Biochemist: This site mixes charged side chains with exposed leucine and methionine, so a binder has to cover greasy patches without stranding a charge. The target is an HTH iclR-type domain-containing protein, and the binder is an antibody Fv.

Target: MTACHRNTQLSVQIRQILETVPESALPMTYQQLAEALALEPPRTIQRVALTLEELMREDAEQGRPFIAALVVSRQGEGLPAMGFFDLAVELERFPSDPAQYAEAYLAEFRQAMAQRG

Starting design: VH: QVQLVESGGGVVRPGRSLRLSCAASGFPIRYYAMNWVRQAPGKGLEWVAYIKKDGITKYYRDSVKGRFTISRDDSKNTLYLQMNSLRTEDTAVYYCARDAGSLGDDDDSPQRIDVWGLGTTVTVSS VL: DIVMTQSPLSLSVTPGEPASISCRSSQSLSETEELKYLDWYLQKPGHSPQLLIYLASRRASGVPDRFSGSGSGTEYTLKISRVEAEDVGVYYCMQDLQFPRTFGQGTKLEIK

Structure prediction before any mutation:
């Protein structure tokens, strides 16, 4: 019986990187994570982000902090991309009011950092 | 609750103009790319226009290019479609539609359409 | 423009039975194994369309797991493992690879 290993391996690799890098290297950008994974074109950022969203669904299902909170947009003033917030609201983990996203994110980031120990 | 409500439809003669509005509630549109999609009576869905978050980058289906203008006023949380030189084949229900948020830092790619409005009817007949 | 062709255009199904709808594109919608720019929408009678499946196989929020999507390249399939009365309506595939975004003709699902 053959399972699809490609998404599983990338998600495992992403968790391993984010769990083992020094705290001074966090948060990482999507580009930095793609580089750490040695991903080759095309669409490296989108593939990383899509896999991070899969990890968010896993974390929500298991009652864990989002490991994806450790990854941010280069252009988002230290915040993840909008897709992260859309999904966090869909998963009922974040409030739906965008005015509250930065505060909710910061709390989530602290919890994800604490889970690394 | 996330909602899109269109208005401004009506019955007009060919060659006239109409302006459609779409009021968004439950989310600020400034974070999302937006679309217009139409459906002629008894027919399928037809994408019409798209506008990026920047309010500048726009795409149109060929049959409306030069006649229709999509625009947004993020401060009023409203999307618009200015329809000039209307033709009978423009008769349809017009839906305002939101793209999902971007994957990562990629603001240039279209995303799935995750929120649809209620629709407003435009009838162009002589 | 990318032409999207659905089959069948109409489908009549006994409740509890499976249904399958095909969508073919005039060019590949797959950029990578993970990125296949094909979405599925359902328009129930009298309602606006709603997203069912995106990126060929990912279920949108609130979509029951009896709906599944698969495919690659130019051929994609939506399956409903057990059709229920609430599944009636018109199903559309749409490509997101390039502008203009284009839909298939639609597949009307009815209950026998």
């Amino acid at each position: 019986m053959t399972a699809c290993h490609r998404n599983t391996q990338l998600s495992v690799q992403i968790r391993q990187i984010l769990e083992t890098v020094p705290e001074s290297a966090l948060p990482m950008t999507y580009q930095q994570l793609a580089e750490a994974l040695a991903l080759e074109p095309p669409r490296t950022i989108q593939r990383v982000a899509l896999t991070l969203e899969e990890l968010m669904r896993e974390d929500a299902e298991q009652g864990r902090p989002f490991i994806a909170a450790l990854v941010v947009s280069r252009q988002g003033e230290g915040l993840p991309a909008m897709g992260f917030f859309d999904l966090a609201v869909e998963l009922e983990r974040f409030p739906s009011d965008p005015a509250q996203y930065a505060e909710a994110y910061l709390a989530e980031f602290r919890q994800a950092m604490a889970q690394r120990g | 609750q996330v909602q899109l409500v269109e208005s401004g439809g009506g019955v007009v003669r060919p060659g006239r103009s109409l302006r459609l509005s779409c009021a968004a509630s439950g989310f600020p549109i400034r974070y999302y790319a937006m679309n217009w999609v139409r459906q002629a009576p008894g027919k399928g869905l037809e994408w019409v226009a798209y506008i990026k978050k920047d309010g500048i980058t726009k795409y149109y289906r060929d049959s409306v290019k030069g006649r229709f203008t999509i625009s947004r006023d993020d401060s009023k949380n409203t999307l618009y479609l200015q329809m000039n030189s209307l033709r009978t084949e423009d008769t349809a229900v017009y839906y305002c539609a939101r793209d999902a948020g971007s994957l990562g830092d990629d603001d240039d790619s279209p995303q799935r359409i995750d929120v649809w409005g209620l629709g407003t009817t435009v009838t162009v007949s002589s | 423009d990318i032409v999207m062709t659905q089959s069948p255009l109409s489908l009549s199904v006994t409740p509890g039975e499976p249904a399958s709808i095909s969508c073919r594109s005039s060019q590949s919608l797959s950029e990578t194994e993970e990125l296949k720019y094909l979405d599925w929408y359902l328009q129930k009678p009298g309602h606006s369309p709603q997203l069912l499946i995106y990126l060929a196989s990912r279920r949108a929020s609130g979509v029951p797991d009896r709906f599944s999507g698969s495919g690659s390249g130019t051929e994609y399939t939506l399956k409903i493992s057990r059709v229920e009365a609430e599944d009636v309506g018109v199903y559309y595939c749409m490509q997101d690879l390039q502008f203009p975004r284009t839909f298939g003709q639609g597949t009307k699902l009815e209950i026998k």

Structural biologist: The structures and binding outcomes here are all computed predictions, with nothing measured in an assay. H: and L: mark the binder's heavy and light chains, and target residues have no prefix. Numbering runs sequentially along each chain.

Biochemist: In heavy CDR3, H:S102 makes a backbone hydrogen bond with G83, while H:D105 bonds to S73 and the R74 backbone. Would H:S102A with H:D105S hurt the grip?

Structural biologist: Yes, predicted binding is far weaker. No reliable pose emerges, so contacts cannot explain the loss, and neither edit can be blamed alone.

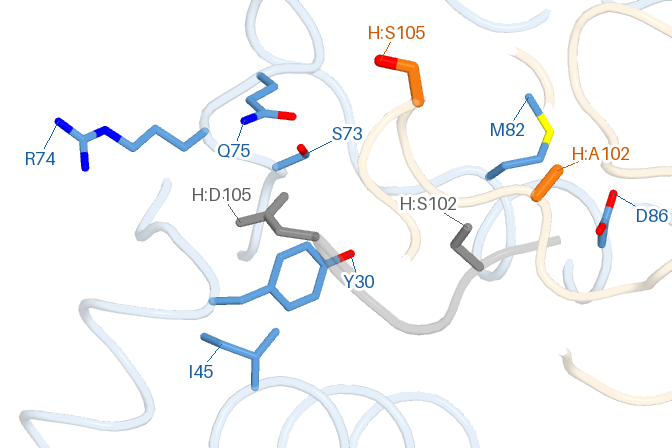
H:S102A and H:D105S laid onto the earlier pose near S73, R74 and M82, with old side chains gray, new ones orange and target residues blue. Only one of the repeated predictions is pictured each time, with dashes for its possible hydrogen bonds; a bond that most other predictions lack is treated as absent in the text.

Biochemist: H:Y31, in heavy CDR1, rests against M82. Is H:Y31V deleterious?

Structural biologist: Yes, severely so in the prediction, and the pose is uncertain. Valine may be too short to cover the methionine as a ring does.

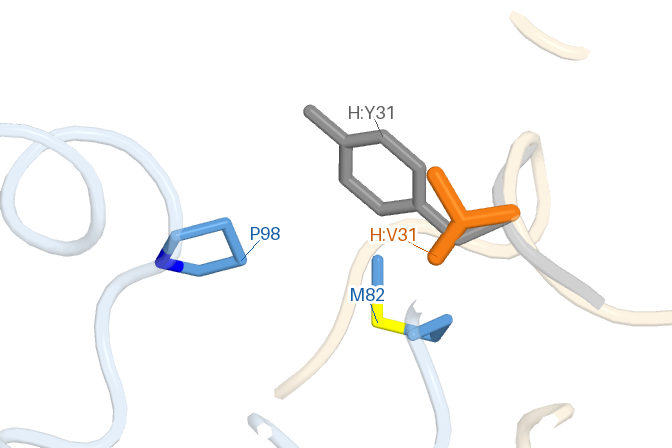
H:Y31V laid onto the earlier pose, beside M82 and P98.

Biochemist: H:I29 has no lasting target contact, and the H:G101 backbone bonds to D86. Is binding lost with H:I29L plus H:G101A?

Structural biologist: No, predicted binding improves, making this the best design so far. H:A101 touches M82, while the D86 bond and H:Y32's contact with M82 go. H:L103 now meets A49 and G83 and bonds to Y30 through its backbone. Alanine may steady the loop, but the edits cannot be separated.

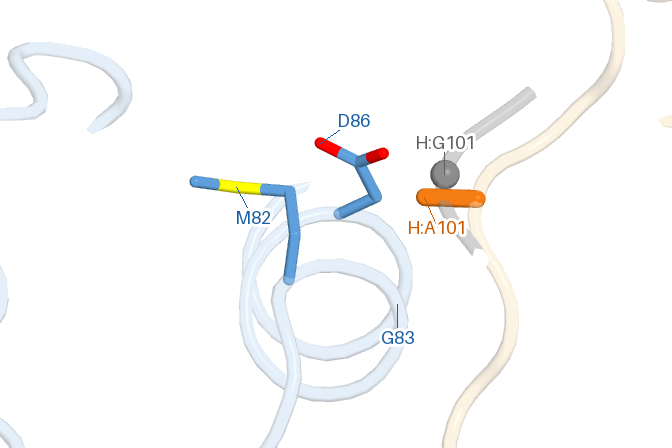
H:G101A with M82, G83 and D86.

Biochemist: Keeping both, consider L:D96S in light CDR3, where the aspartate makes no consistent target contact. Is that a better binder?

Structural biologist: Yes, it is predicted to be, and the edit stays. Serine makes no consistent contact either, though H:Y32 regains M82. The effect is presumably indirect.

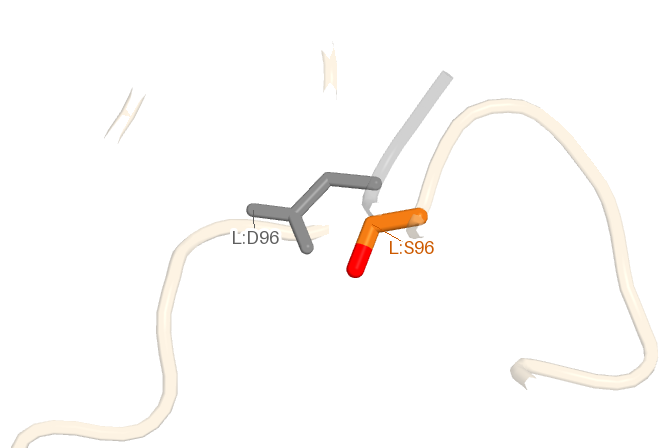
L:D96S, with no target residue close enough to draw.

Biochemist: H:D105 now lies against Y30 as well as bonding to S73 and R74. Would H:D105L weaken binding?

Structural biologist: Yes, it is expected to. Leucine touches S73, Q75 and A81, which apparently does not repay the lost hydrogen bonds.

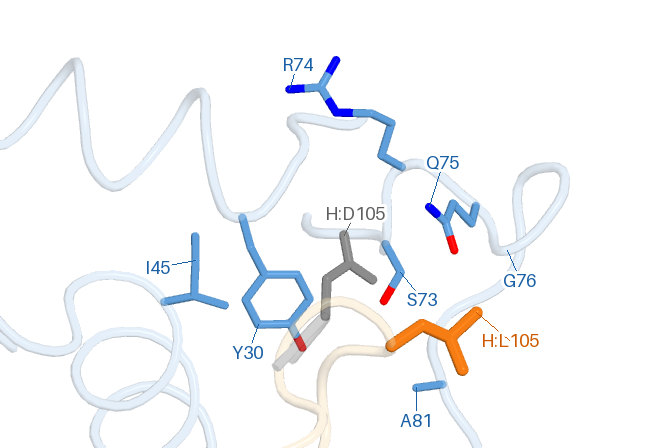
H:D105L among Y30, S73, R74, Q75 and A81.

Biochemist: Is replacing that same aspartate through H:D105S alone deleterious?

Structural biologist: Yes, modelled binding falls. Serine keeps a bond to S73 but loses Y30 and R74, and H:S109 releases R43. Holding S73 alone seems insufficient.

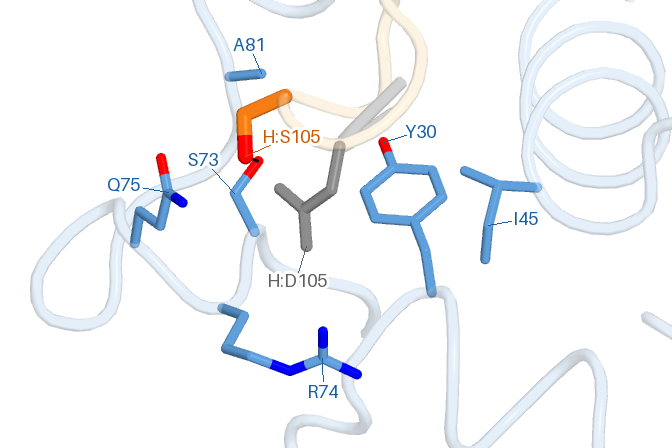
H:D105S near Y30, S73 and R74.

Biochemist: H:S102 has its backbone bond to G83, and framework residue L:Y54 bonds to E53. Is binding lost with H:S102N plus L:Y54T?

Structural biologist: Yes, predicted binding declines. Asparagine preserves the backbone bond, but threonine loses E53, which pairs with L:R58. The missing tyrosine is a plausible cause, though neither edit is isolated.

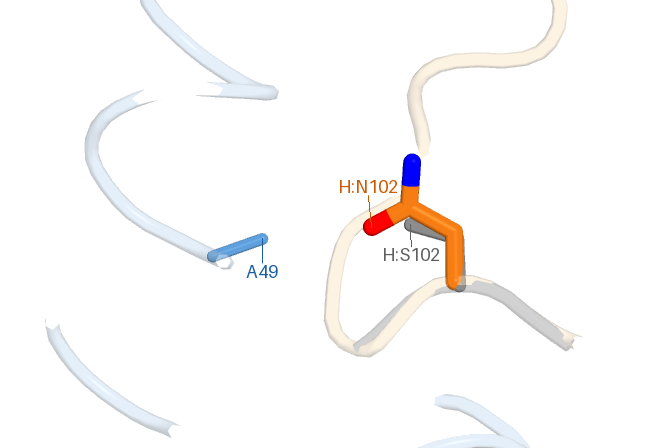
H:S102N beside A49.

Biochemist: H:Y32, in heavy CDR1, touches M82 and D86 and hydrogen-bonds to the latter. Does H:Y32N beat the best design so far?

Structural biologist: No, it is computed to bind more poorly. Asparagine only grazes D86, and a new salt bridge from H:R112 to E53 does not compensate. Tyrosine probably supplies both reach and packing surface.

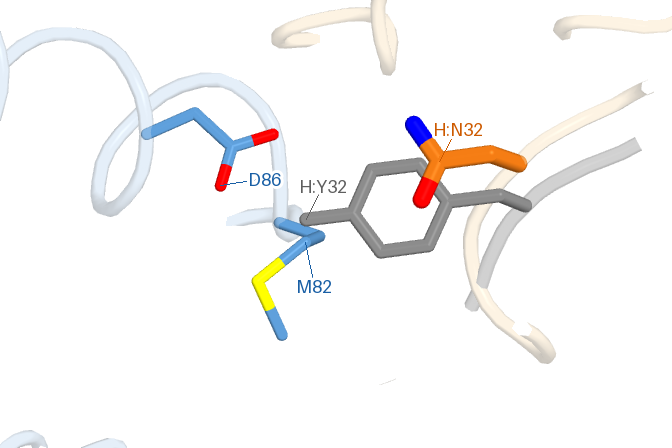
H:Y32N with M82 and D86.

Biochemist: L:L35, in light CDR1, sits against R43 and Q46. Would L:L35F hurt the grip?

Structural biologist: No, it improves predicted binding and is carried forward. Phenylalanine lies against R47 and L50, where a flat ring plausibly suits both arginine and leucine. Elsewhere, H:L103 reaches M56, H:R112 pairs with E53 while nearing R57, and H:Y32 leaves M82.

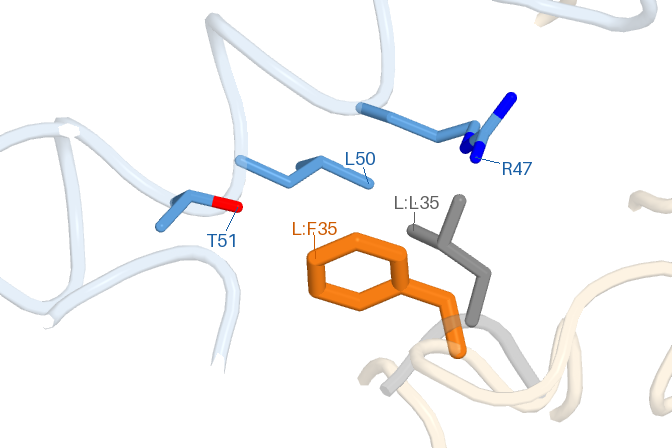
L:L35F near R47, L50 and T51, with the old binder laid onto the new pose.

Biochemist: L:S61, in light CDR2, contacts E90. Is L:S61G deleterious?

Structural biologist: No, it is predicted to be neutral, and serine stays. Glycine hardly reaches E90, suggesting that this contact contributes little.

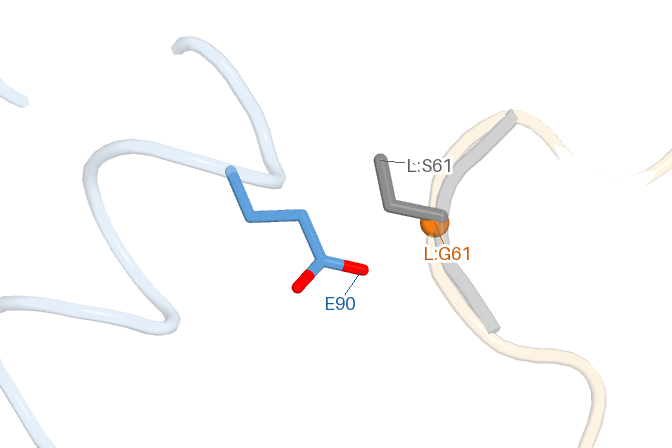
L:S61G beside E90.

Biochemist: H:D105 still holds Y30, S73 and R74. Is binding lost with H:D105H?

Structural biologist: No, modelled binding is preserved, though the edit is not adopted. Histidine gives up Y30 and R74, bonds to S73 through its backbone, and spreads across Q75, G76, P80 and A81. That broader packing may compensate where leucine and serine cannot.

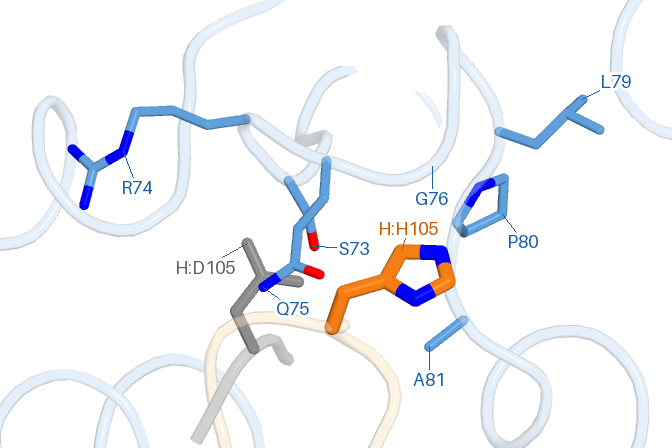
H:D105H among S73, Q75, G76, P80 and A81.

Biochemist: Take H:D105Y at that same aspartate, together with L:Y37D. L:Y37, in light CDR1, leans on R43 and Q46 and bonds to Q46. Is this a better binder?

Structural biologist: No, it is predicted to be far poorer. H:Y105 touches S73, Q75 and A81 without the aspartate's hydrogen bonds. L:D37 forms a salt bridge with R43 but loses Q46, and H:D106 trades I45 and Q46 for a bridge to R74. New charge pairs apparently cannot cover the combined losses.

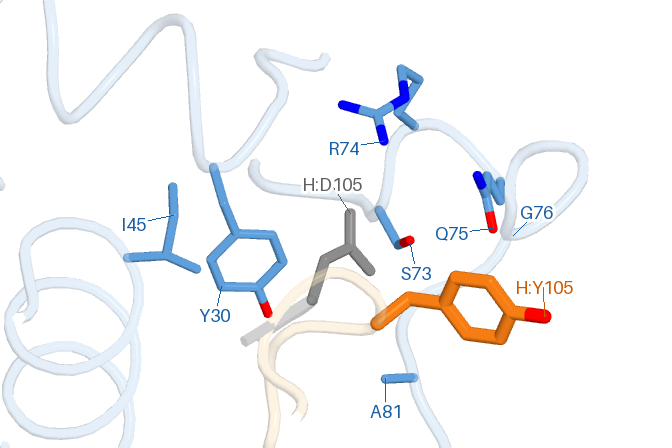
H:D105Y near Y30, S73, R74, Q75 and A81.

Biochemist: Would L:Y37I alone, at that contact with R43 and Q46, loosen the grip?

Structural biologist: Yes, weaker binding is expected. Isoleucine makes no stable target contact, probably because it lacks tyrosine's length and hydroxyl.

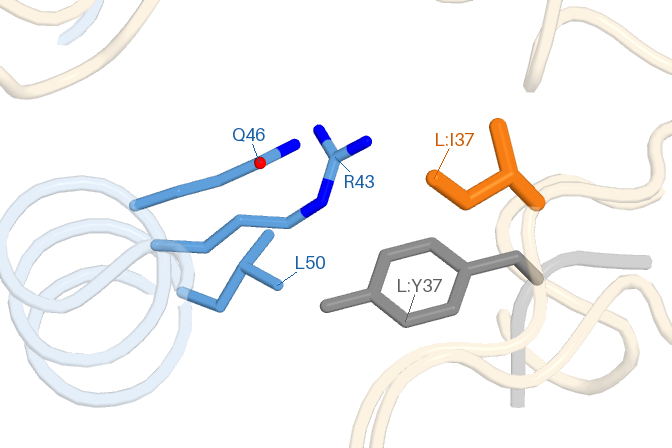
L:Y37I with R43, Q46 and L50.

Biochemist: H:L103 nestles among A49, L52, E53, M56 and G83, its backbone bonded to Y30, while L:F35 covers R47 and L50. Is H:L103K with L:F35M deleterious?

Structural biologist: Yes, the predicted loss is large. Lysine merely brushes Q46, A49 and A81, whereas methionine retains R47 and L50 and adds Q46. The cost of burying a charge in a mostly nonpolar patch is a likely cause, although losing the ring may contribute.

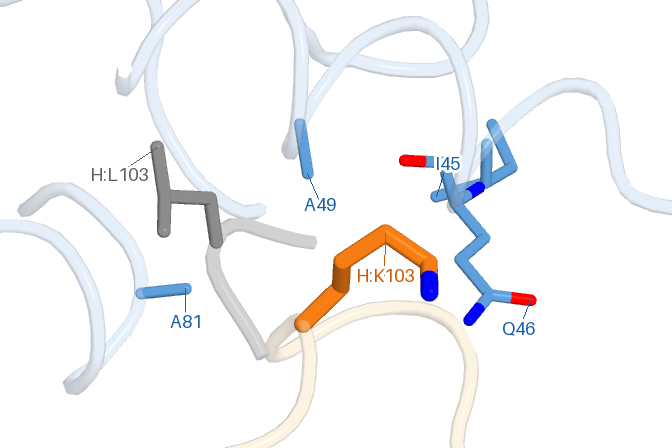
H:L103K near I45, Q46, A49 and A81, with the old binder laid onto the new pose.

Biochemist: H:R112, in heavy CDR3, pairs with E53 but sits close to the positive R57. Is binding lost with H:R112H?

Structural biologist: No, it holds steady in the prediction, and arginine stays. Histidine has no persistent target contact, so losing an attraction and a repulsion together may roughly cancel.

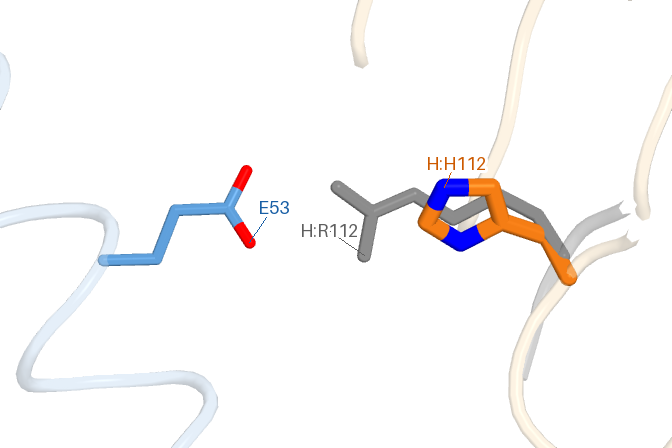
H:R112H beside E53.

Biochemist: H:D106, in the same loop, lies against I45 and Q46. Does H:D106L bind better than the best design so far?

Structural biologist: No, predicted binding is poorer. Leucine finds no regular partner, and L:Y37 loses its bond to Q46. Aspartate may help position the loop against this partly polar surface.

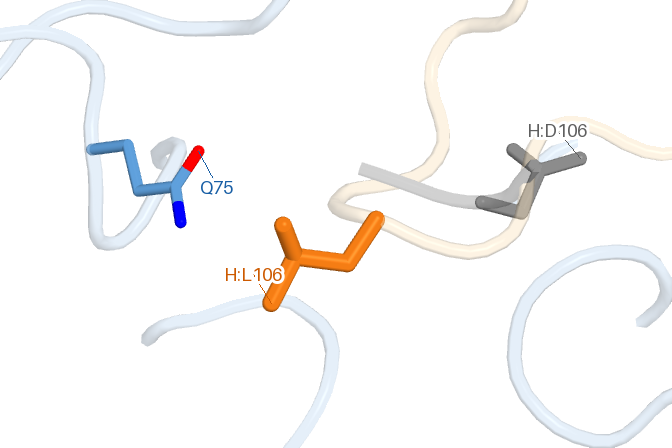
H:D106L near Q75, with the old binder laid onto the new pose.

Biochemist: Which design is best overall?

Structural biologist: The one carrying H:I29L, H:G101A, L:D96S and L:L35F. It is predicted to bind far better than the start, with a confidently modelled interface.

Final design: VH: QVQLVESGGGVVRPGRSLRLSCAASGFPLRYYAMNWVRQAPGKGLEWVAYIKKDGITKYYRDSVKGRFTISRDDSKNTLYLQMNSLRTEDTAVYYCARDAASLGDDDDSPQRIDVWGLGTTVTVSS VL: DIVMTQSPLSLSVTPGEPASISCRSSQSLSETEEFKYLDWYLQKPGHSPQLLIYLASRRASGVPDRFSGSGSGTEYTLKISRVEAEDVGVYYCMQSLQFPRTFGQGTKLEIK

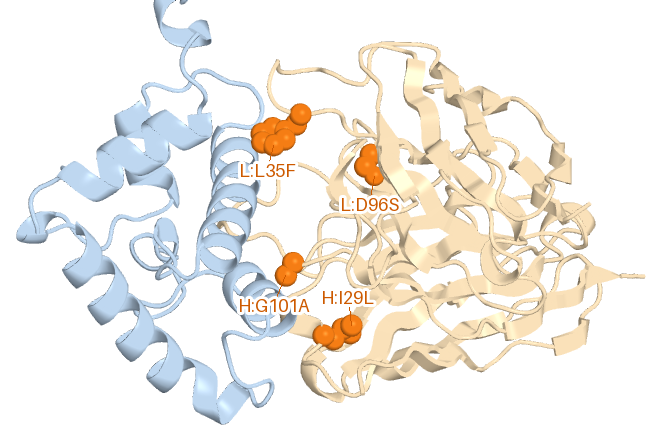
The whole final complex, with the target pale blue, the binder pale orange and side chains that differ from the start as orange spheres.

Biochemist: So what does this target want from a binder?

Structural biologist: The predictions favor aromatic rings at H:Y31 against M82 and at L:F35 against R47 and L50, plus tyrosines that both pack and hydrogen-bond: H:Y32 at D86 and L:Y37 at Q46. With less certainty, because those edits come in pairs, they favor H:A101 beside M82, nonpolar H:L103 among A49, L52 and M56, and L:Y54 at E53.

In heavy CDR3, H:D105 suits the S73 and R74 loop, with histidine a comparable alternative, and H:D106 is preferred to leucine. Away from direct contact, L:S96 is preferred to aspartate, while L:S61 and H:R112 each tolerate the replacement tried. The predictions argue against shrinking the interface tyrosines, swapping those two loop aspartates for leucine, or counting on a new salt bridge to repay lost packing and hydrogen bonds.